A minibinder for an Enterococcus LytR/AlgR family response regulator

The chemical problem at this site is that oily and charged side chains lie close together. A binder has to cover exposed phenylalanines, leucines and a methionine while accommodating the arginines, lysines and aspartates among them. The target is a LytR/AlgR family response regulator transcription factor from Enterococcus, possibly a single domain of it. The structures here are computed, so every effect on binding is a prediction rather than a measurement.

Target sequence: MFKIAICNDAEEINSQIEAFIHAYSLDSYKVDVFSDSYSLIQSLKNNDHMLYFLNIEKDNQGIEVAKTVRKYNLNAFIVFLANHKKYMSEIFEIRTFDYVLKPVTKERIFRIMDDISRLLNLNKKQFVFFS

Starting binder: NDEEIIRLALKAFAKNLKEEKEEFKEGKISRFQFIRDIERIVLFYYRIFRDFFEDYLSEDELREFIRILEEALEYIEKLQ

Structure prediction before any mutation:
């Protein structure tokens, strides 16, 4: 099943993202919430998450998690959560799916899930990015 | 500041596209993977500019992201 990891230090935000994913749930998604980046990194040896929501604001820990994820899965979708666009310059070395400002909205989560679903569409070769 | 972020974004966008083209030319990734990688790269940078830096790019410049993806598809079709 498609597994989603959430690693952010604000428990309320994590719960909101999880609720929005379940509200989207045309497909069965399994959401795992990690209270800190160390816990997520430790889990990567036995994990197969395909979508990661990572906080970028505190130190470089979100960046280090993302780099570690890329050691295990080049195709995983990585979404950074931030409170300001100034942190964006830190992530351009990482193949990133989205950069999302807090507060995270239901509409933004639904857009992310829609775009991922189209990219994984079994009819393949269909563009996600429309003109 | 915004101008520095934009400069870094454009540099990264160009670098990512170049790296994917090299990977494909070297046979390290399939046609399907190449198109998916280009689509994901273009989508991310299009969103960044549309969402955060809309005032710095014209509509024609934003459409250029789509043209890059279309060119990648055409390139692949010509290799057959």
């Amino acid at each position: 099943m498609f597994k989603i990891a959430i690693c952010n230090d604000a428990e309320e935000i994590n719960s909101q993202i999880e609720a929005f994913i379940h509200a989207y749930s045309l497909d069965s998604y399994k959401v795992d919430v990690f209270s800190d980046s160390y816990s997520l990194i430790q889990s990567l040896k036995n994990n197969d998450h395909m979508l990661y929501f990572l906080n970028i604001e505190k130190d470089n820990q979100g960046i280090e998690v993302a780099k570690t994820v890329r050691k295990y899965n080049l195709n995983a979708f990585i979404v950074f959560l931030a409170n300001h666009k100034k942190y964006m310059s830190e992530i351009f070395e990482i193949r990133t799916f989205d950069y999302v400002l807090k507060p995270v909205t239901k509409e933004r989560i639904f857009r992310i899930m829609d775009d991922i679903s189209r990219l994984l569409n079994l009819n393949k070769k269909q563009f996600v990015f429309f003109s | 500041n915004d101008e520095e972020i934009i400069r870094l974004a454009l540099k990264a966008f160009a670098k990512n596209l170049k790296e994917e083209k090299e990977e494909f030319k070297e046979g390290k990734i399939s046609r399907f993977q190449f198109i998916r990688d280009i689509e994901r790269i273009v989508l991310f940078y299009y969103r960044i500019f549309r969402d955060f830096f809309e005032d710095y790019l014209s509509e024609d410049e934003l459409r250029e992201f789509i043209r890059i993806l279309e060119e990648a598809l055409e390139y692949i079709e010509k290799l057959q």

The binder has 80 residues in three helices, and the first two make nearly all its contacts. Each trial puts substitutions into the best design so far, the template, and is compared with it.

1. Variant N16Q+F53H, modeled against the target, shows a loss in affinity. On helix 1, Q16 reaches further than asparagine, lying against target R95 and hydrogen bonding to the backbone of target F92. On helix 2, H53 gives up the phenylalanine's contact with target M88. That lost hydrophobic contact may outweigh the new bond.

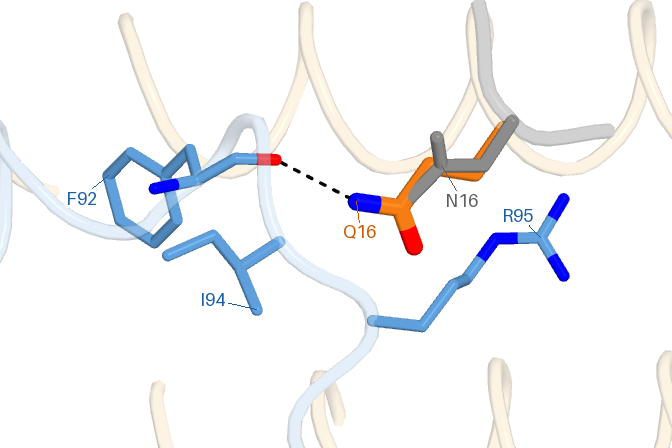
N16Q near target F92, I94 and R95, with the old side chain gray, the new one orange and target residues blue. Here and below, any dashes link polar atoms that lie close in one sampled model; only those that persist from model to model count as bonds in the text.

2. The complex with the binder bearing L8A+F32K+F53Y is likely about as tight as with the template. A8 still meets target F92, K32 leaves target K124 and K125, and Y53 shifts from target M88 to K85. The starting side chains appear replaceable, unless the effects cancel.

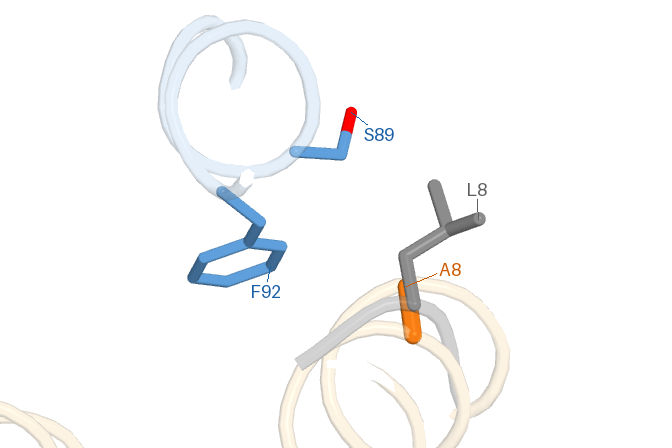
L8A beside target S89 and F92.

3. In the I5V+A9F+E20W variant, binding is predicted to be weaker. V5 loses target M88 and only grazes F92, while W20 trades a salt bridge with target R95 for packing. F9 lies against target F92, but binder Y45 loses that ring and binder I41 loses target R95. Added bulk on helix 1 may displace these helix 2 contacts.

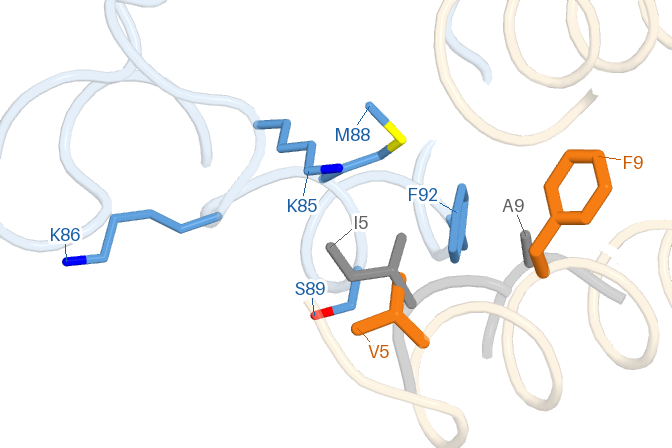
I5V and A9F with target K85, K86, M88, S89 and F92.

4. A9K+E20I+R36M renders the binder far less potent in the prediction. No reliable pose emerges, so the new contacts are unknown. Chemically, K9 puts a charge where alanine met target F92, and I20 cannot keep the salt bridge to target R95. M36 replaces an arginine that only brushed target L119.

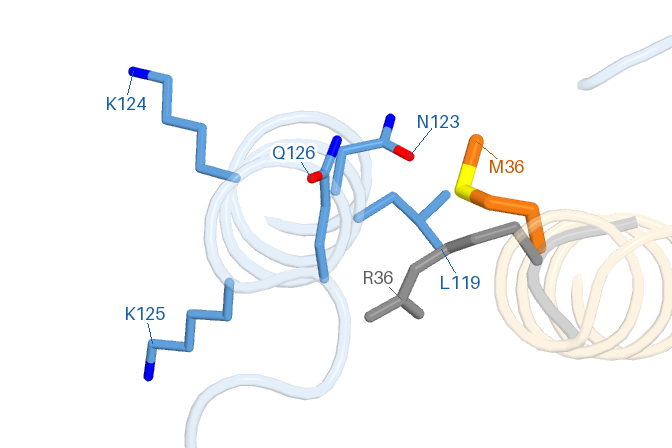
R36M near target L119, N123, K124, K125 and Q126, in an uncertain pose.

5. The I5R+E20Q+I48M variant's predicted binding parallels the template's. R5 leaves target M88 and F92 for the like-charged K85, whereas M48 on helix 2 covers both hydrophobic residues, perhaps compensating. Q20 holds target R95 by a hydrogen bond in place of the salt bridge.

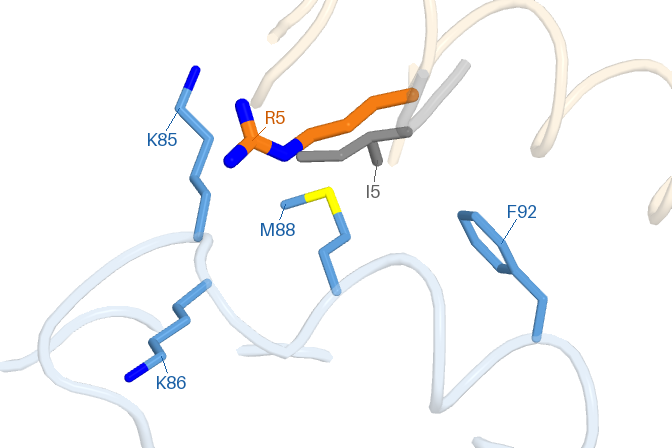
I5R with target K85, K86, M88 and F92.

6. Variant Y46L+F52V shows a computed loss in affinity. Binder F52 spans target K85, M88, Y99 and L101, but valine reaches only the first two. L46 also drops the tyrosine's contact with target F129, and binder L43 slips off target F97 and D115. Both ring removals cost packing, so either could be responsible.

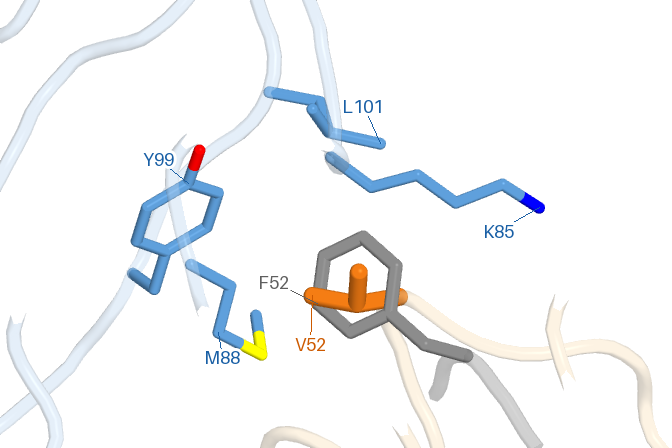
F52V with target K85, M88, Y99 and L101.

7. The complex bearing L43I+F52T is likely much looser than the template's. Threonine, like valine, falls short of target Y99 and L101, and it brings a hydroxyl to a largely nonpolar patch. The branched I43 moves from target F97 and D115 to L119 and F129, which may add to the loss.

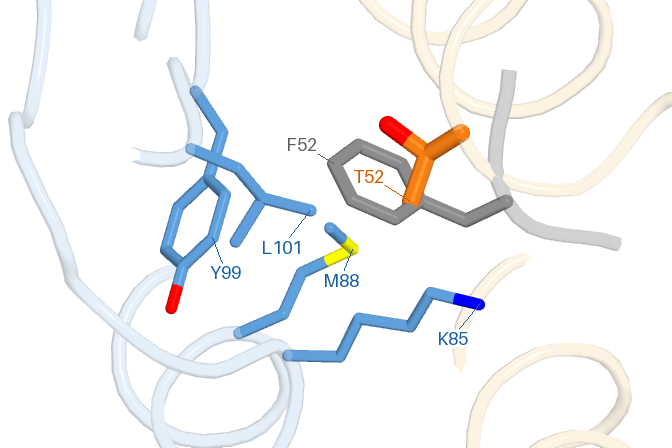
F52T with target K85, M88, Y99 and L101.

8. In the N16D+F65M variant, modeled binding is about as strong as in the template. D16 turns a glancing contact with target R95 into a salt bridge, while position 65, on helix 3, stays off the interface. Binder E20 already pairs with that arginine, so a second acid may add little.

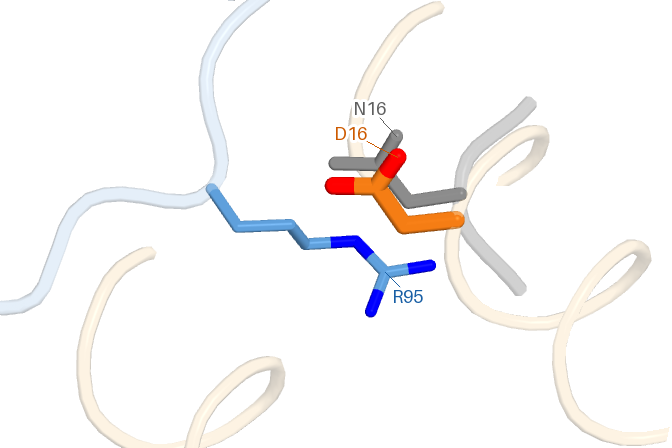
N16D beside target R95.

9. L8I+L69V is expected to leave the binder neither more nor less potent. I8 rests on target F92 as leucine did, and position 69 on helix 3 has no lasting target contact in either form. Position 8 seems tolerant of different aliphatic shapes.

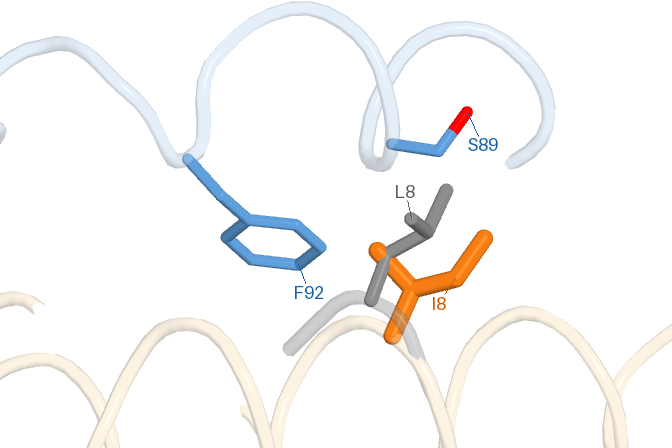
L8I beside target S89 and F92.

10. The E20D+Q33K+R40T variant's computed binding matches the template's. D20 keeps the salt bridge to target R95, which binder N16 and E19 now also engage. K33 lies against target N75 instead of hydrogen bonding to it. T40 gives up the arginine's backbone bonds to target N75 and A76 and its packing on F77 and L119, touching F97 instead. Removing a charge close to target R70 may offset these losses.

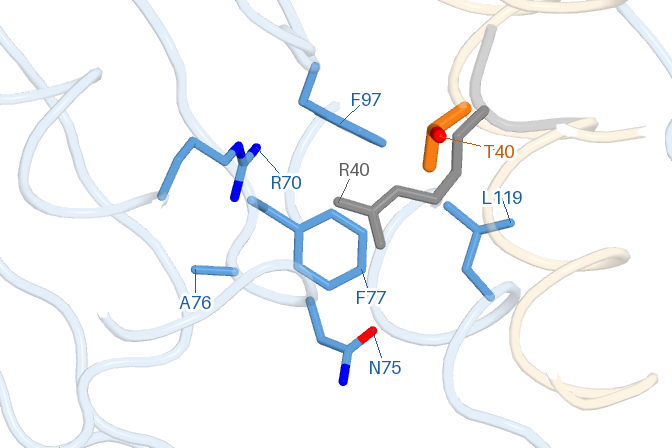
R40T among target R70, N75, A76, F77, F97 and L119.

11. Variant R36F+F53Y shows a predicted gain in affinity. Where arginine skimmed target L119, F36 in helix 2 packs against target N75, F77 and L119. Binder R40 also moves away from target R70. Y53 makes only light contact and was part of neutral trial 2, so burial of the new ring at 36 is the likelier cause. Both substitutions enter the template.

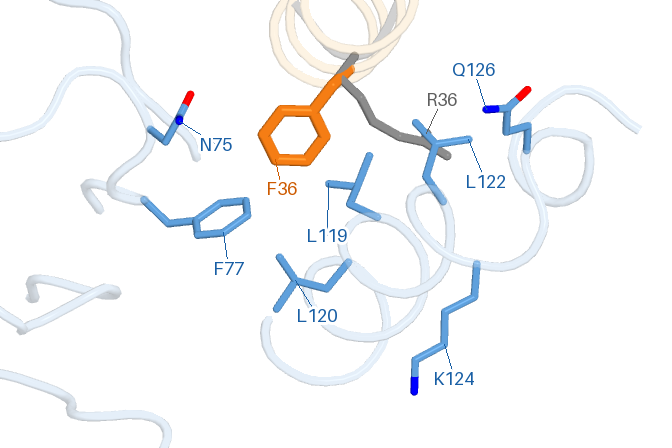
R36F among target N75, F77, L119, L120, L122, K124 and Q126.

12. The complex bearing R31Y+I41M+Y45I is likely far looser than with the new template. Position 31 stays clear of the target, and M41 meets target R95 as isoleucine did. I45, however, loses the tyrosine's contact with target F92, and binder L8 loses that ring too. Uncovering F92 is a plausible cause, although binder F36 also leaves target L119.

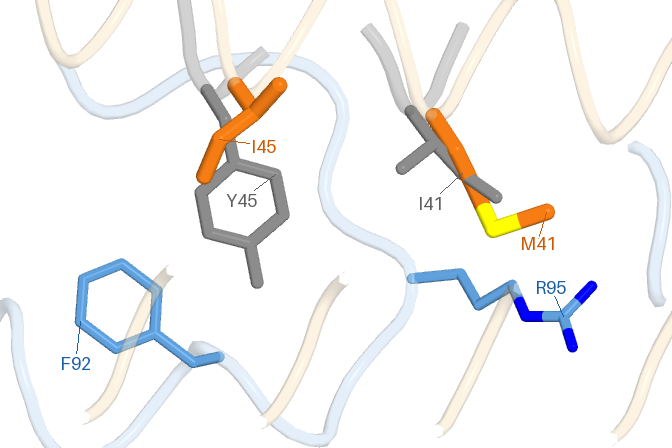
I41M and Y45I with target F92 and R95.

13. In the A9V+F52D variant, binding is predicted to be much weaker. D52 loses target Y99 and L101 and scarcely reaches K85 and M88, and a carboxylate is a poor match for this mostly hydrophobic patch. V9 still touches target F92, but binder I5 loses target M88 and F92, so crowding on helix 1 may contribute.

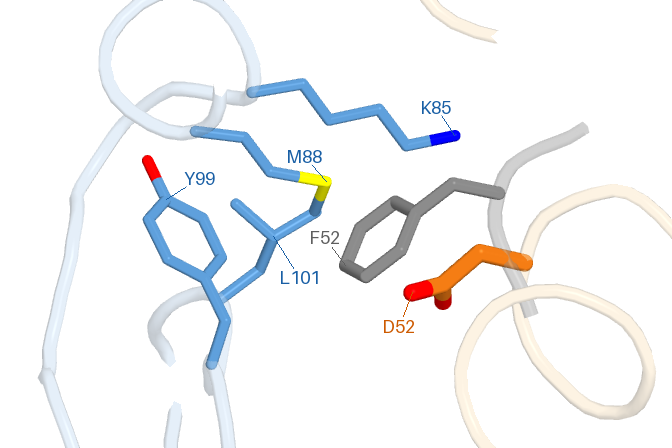
F52D with target K85, M88, Y99 and L101.

14. L8V+F36L+D51S renders the binder far less potent in the model. V8 retains target F92. L36 loses target N75 and F77 and only brushes L119 and N123, suggesting that hydrophobicity without the ring's reach is insufficient. S51 also forfeits the salt bridge to target R108, and the two losses cannot be separated.

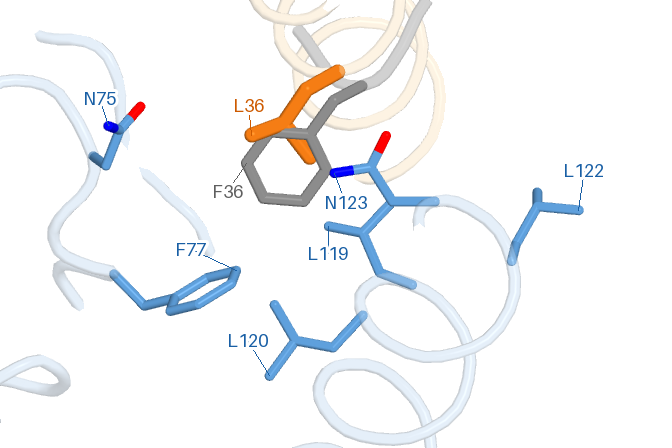
F36L among target N75, F77, L119, L120, L122 and N123.

15. The I5A+A9G+R47K variant's predicted binding outperforms the template's. A5 and G9 make only slight contact with the target around F92. K47 sheds some packing but keeps the arginine's salt bridges to target D98 and D115 and its bond to the F97 backbone. Binder E19 gains a salt bridge to target R95, and the backbone of binder F52 bonds to target K85. Smaller side chains may let the helices settle differently, though no substitution is tested alone. All three enter the template.

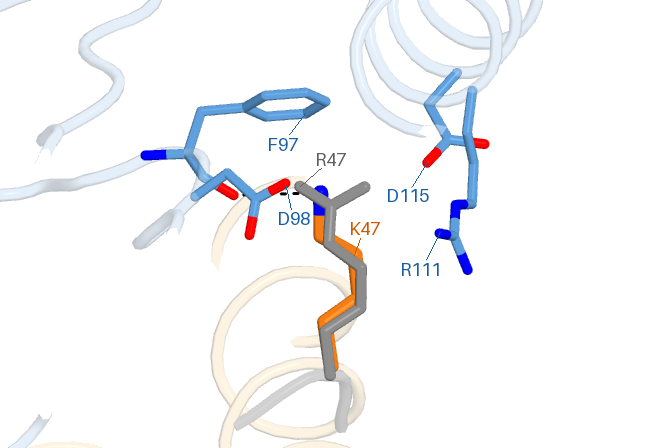
R47K with target F97, D98, R111 and D115.

16. Variant E20D+R40K+F65L shows a computed loss in affinity. The shorter D20 keeps its salt bridge but no longer packs along target R95, and binder I41 loses that residue too. K40 retains target F77 and L119 but lets go of N75, while L65 stays off the interface. Since E20D was tolerated in trial 10, the cost may depend on context.

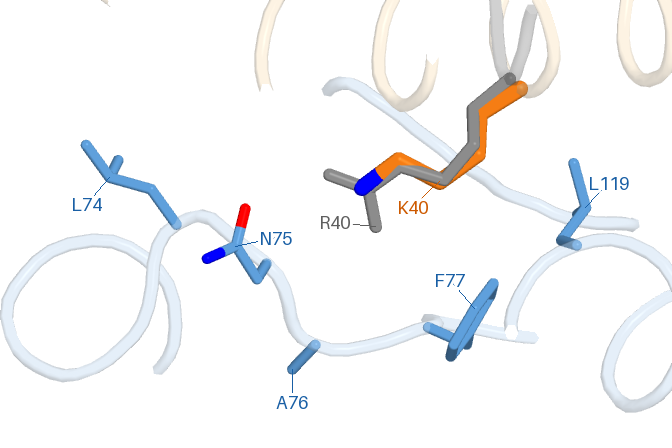
R40K with target L74, N75, A76, F77 and L119.

17. The complex bearing Q33Y+R40K+Y53H is likely much looser than the template's. Y33 exchanges a hydrogen bond to target N75 for packing on N75 and F130. K40 keeps its backbone bond to target N75 but loses L119. H53 loses target M88, as in trial 1, which makes it a suspect, although binder E19 also loses its salt bridge to target R95.

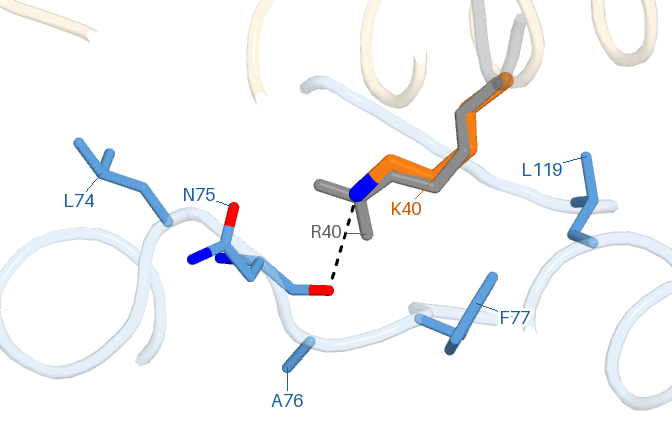
R40K beside target L74, N75, A76, F77 and L119.

18. In the F32E+E39K+R40K variant, modeled binding is about as strong as in the template. Position 32 remains marginal, shifting from target N123 to Q126. K40 again holds target N75 and F77 without L119, but K39 now lies along target L119 and L122, possibly compensating. Lysine at 40 therefore need not be costly.

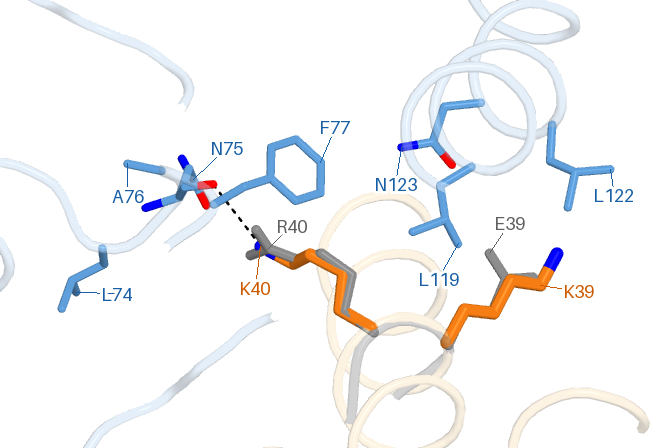
R40K and E39K with target L74, N75, A76, F77, L119, L122 and N123.

The best design is the template from trial 15, which carries I5A+A9G+R36F+R47K+F53Y. It is predicted to bind better than the start, with a confidently modeled interface.

Final binder: NDEEAIRLGLKAFAKNLKEEKEEFKEGKISRFQFIFDIERIVLFYYKIFRDFYEDYLSEDELREFIRILEEALEYIEKLQ

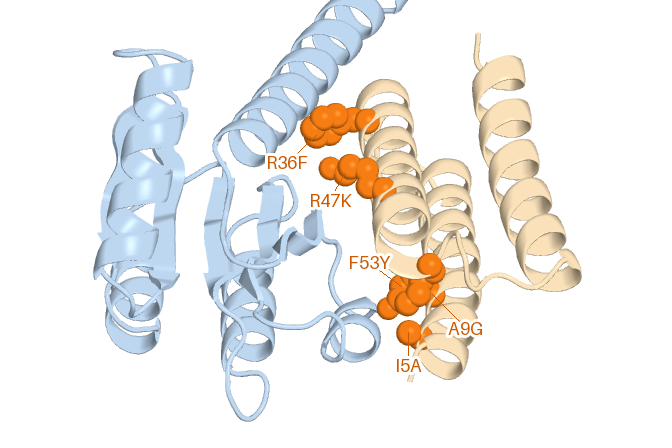
The final complex, with the target pale blue, the binder pale orange and side chains that differ from the start as orange spheres.

The predictions favor a binder that presents aromatic rings along helix 2: F36 against target F77, L119 and L120, F52 reaching target Y99 and L101, and Y45 on target F92. Phenylalanine or tyrosine suits binder position 53, near target M88. Binder F44 sits centrally, on target I91, F92 and T96 through D98, but is never varied. On helix 1, the models favor glycine or alanine at 9, facing target F92, and accept alanine at 5.

Around this core, the favored designs pair a base at binder position 47 with target D98 and D115, an aspartate at 51 with target R108, and an acid or amide at 20 with target R95. Binder positions 8, 32 and 40 appear more forgiving. The predictions argue against smaller or polar residues at 52, aliphatic ones at 36 or 45, histidine at 53, anything larger than alanine at 9, and hydrophobic residues at 20. Each of these preferences is inferred from substitutions made in combination.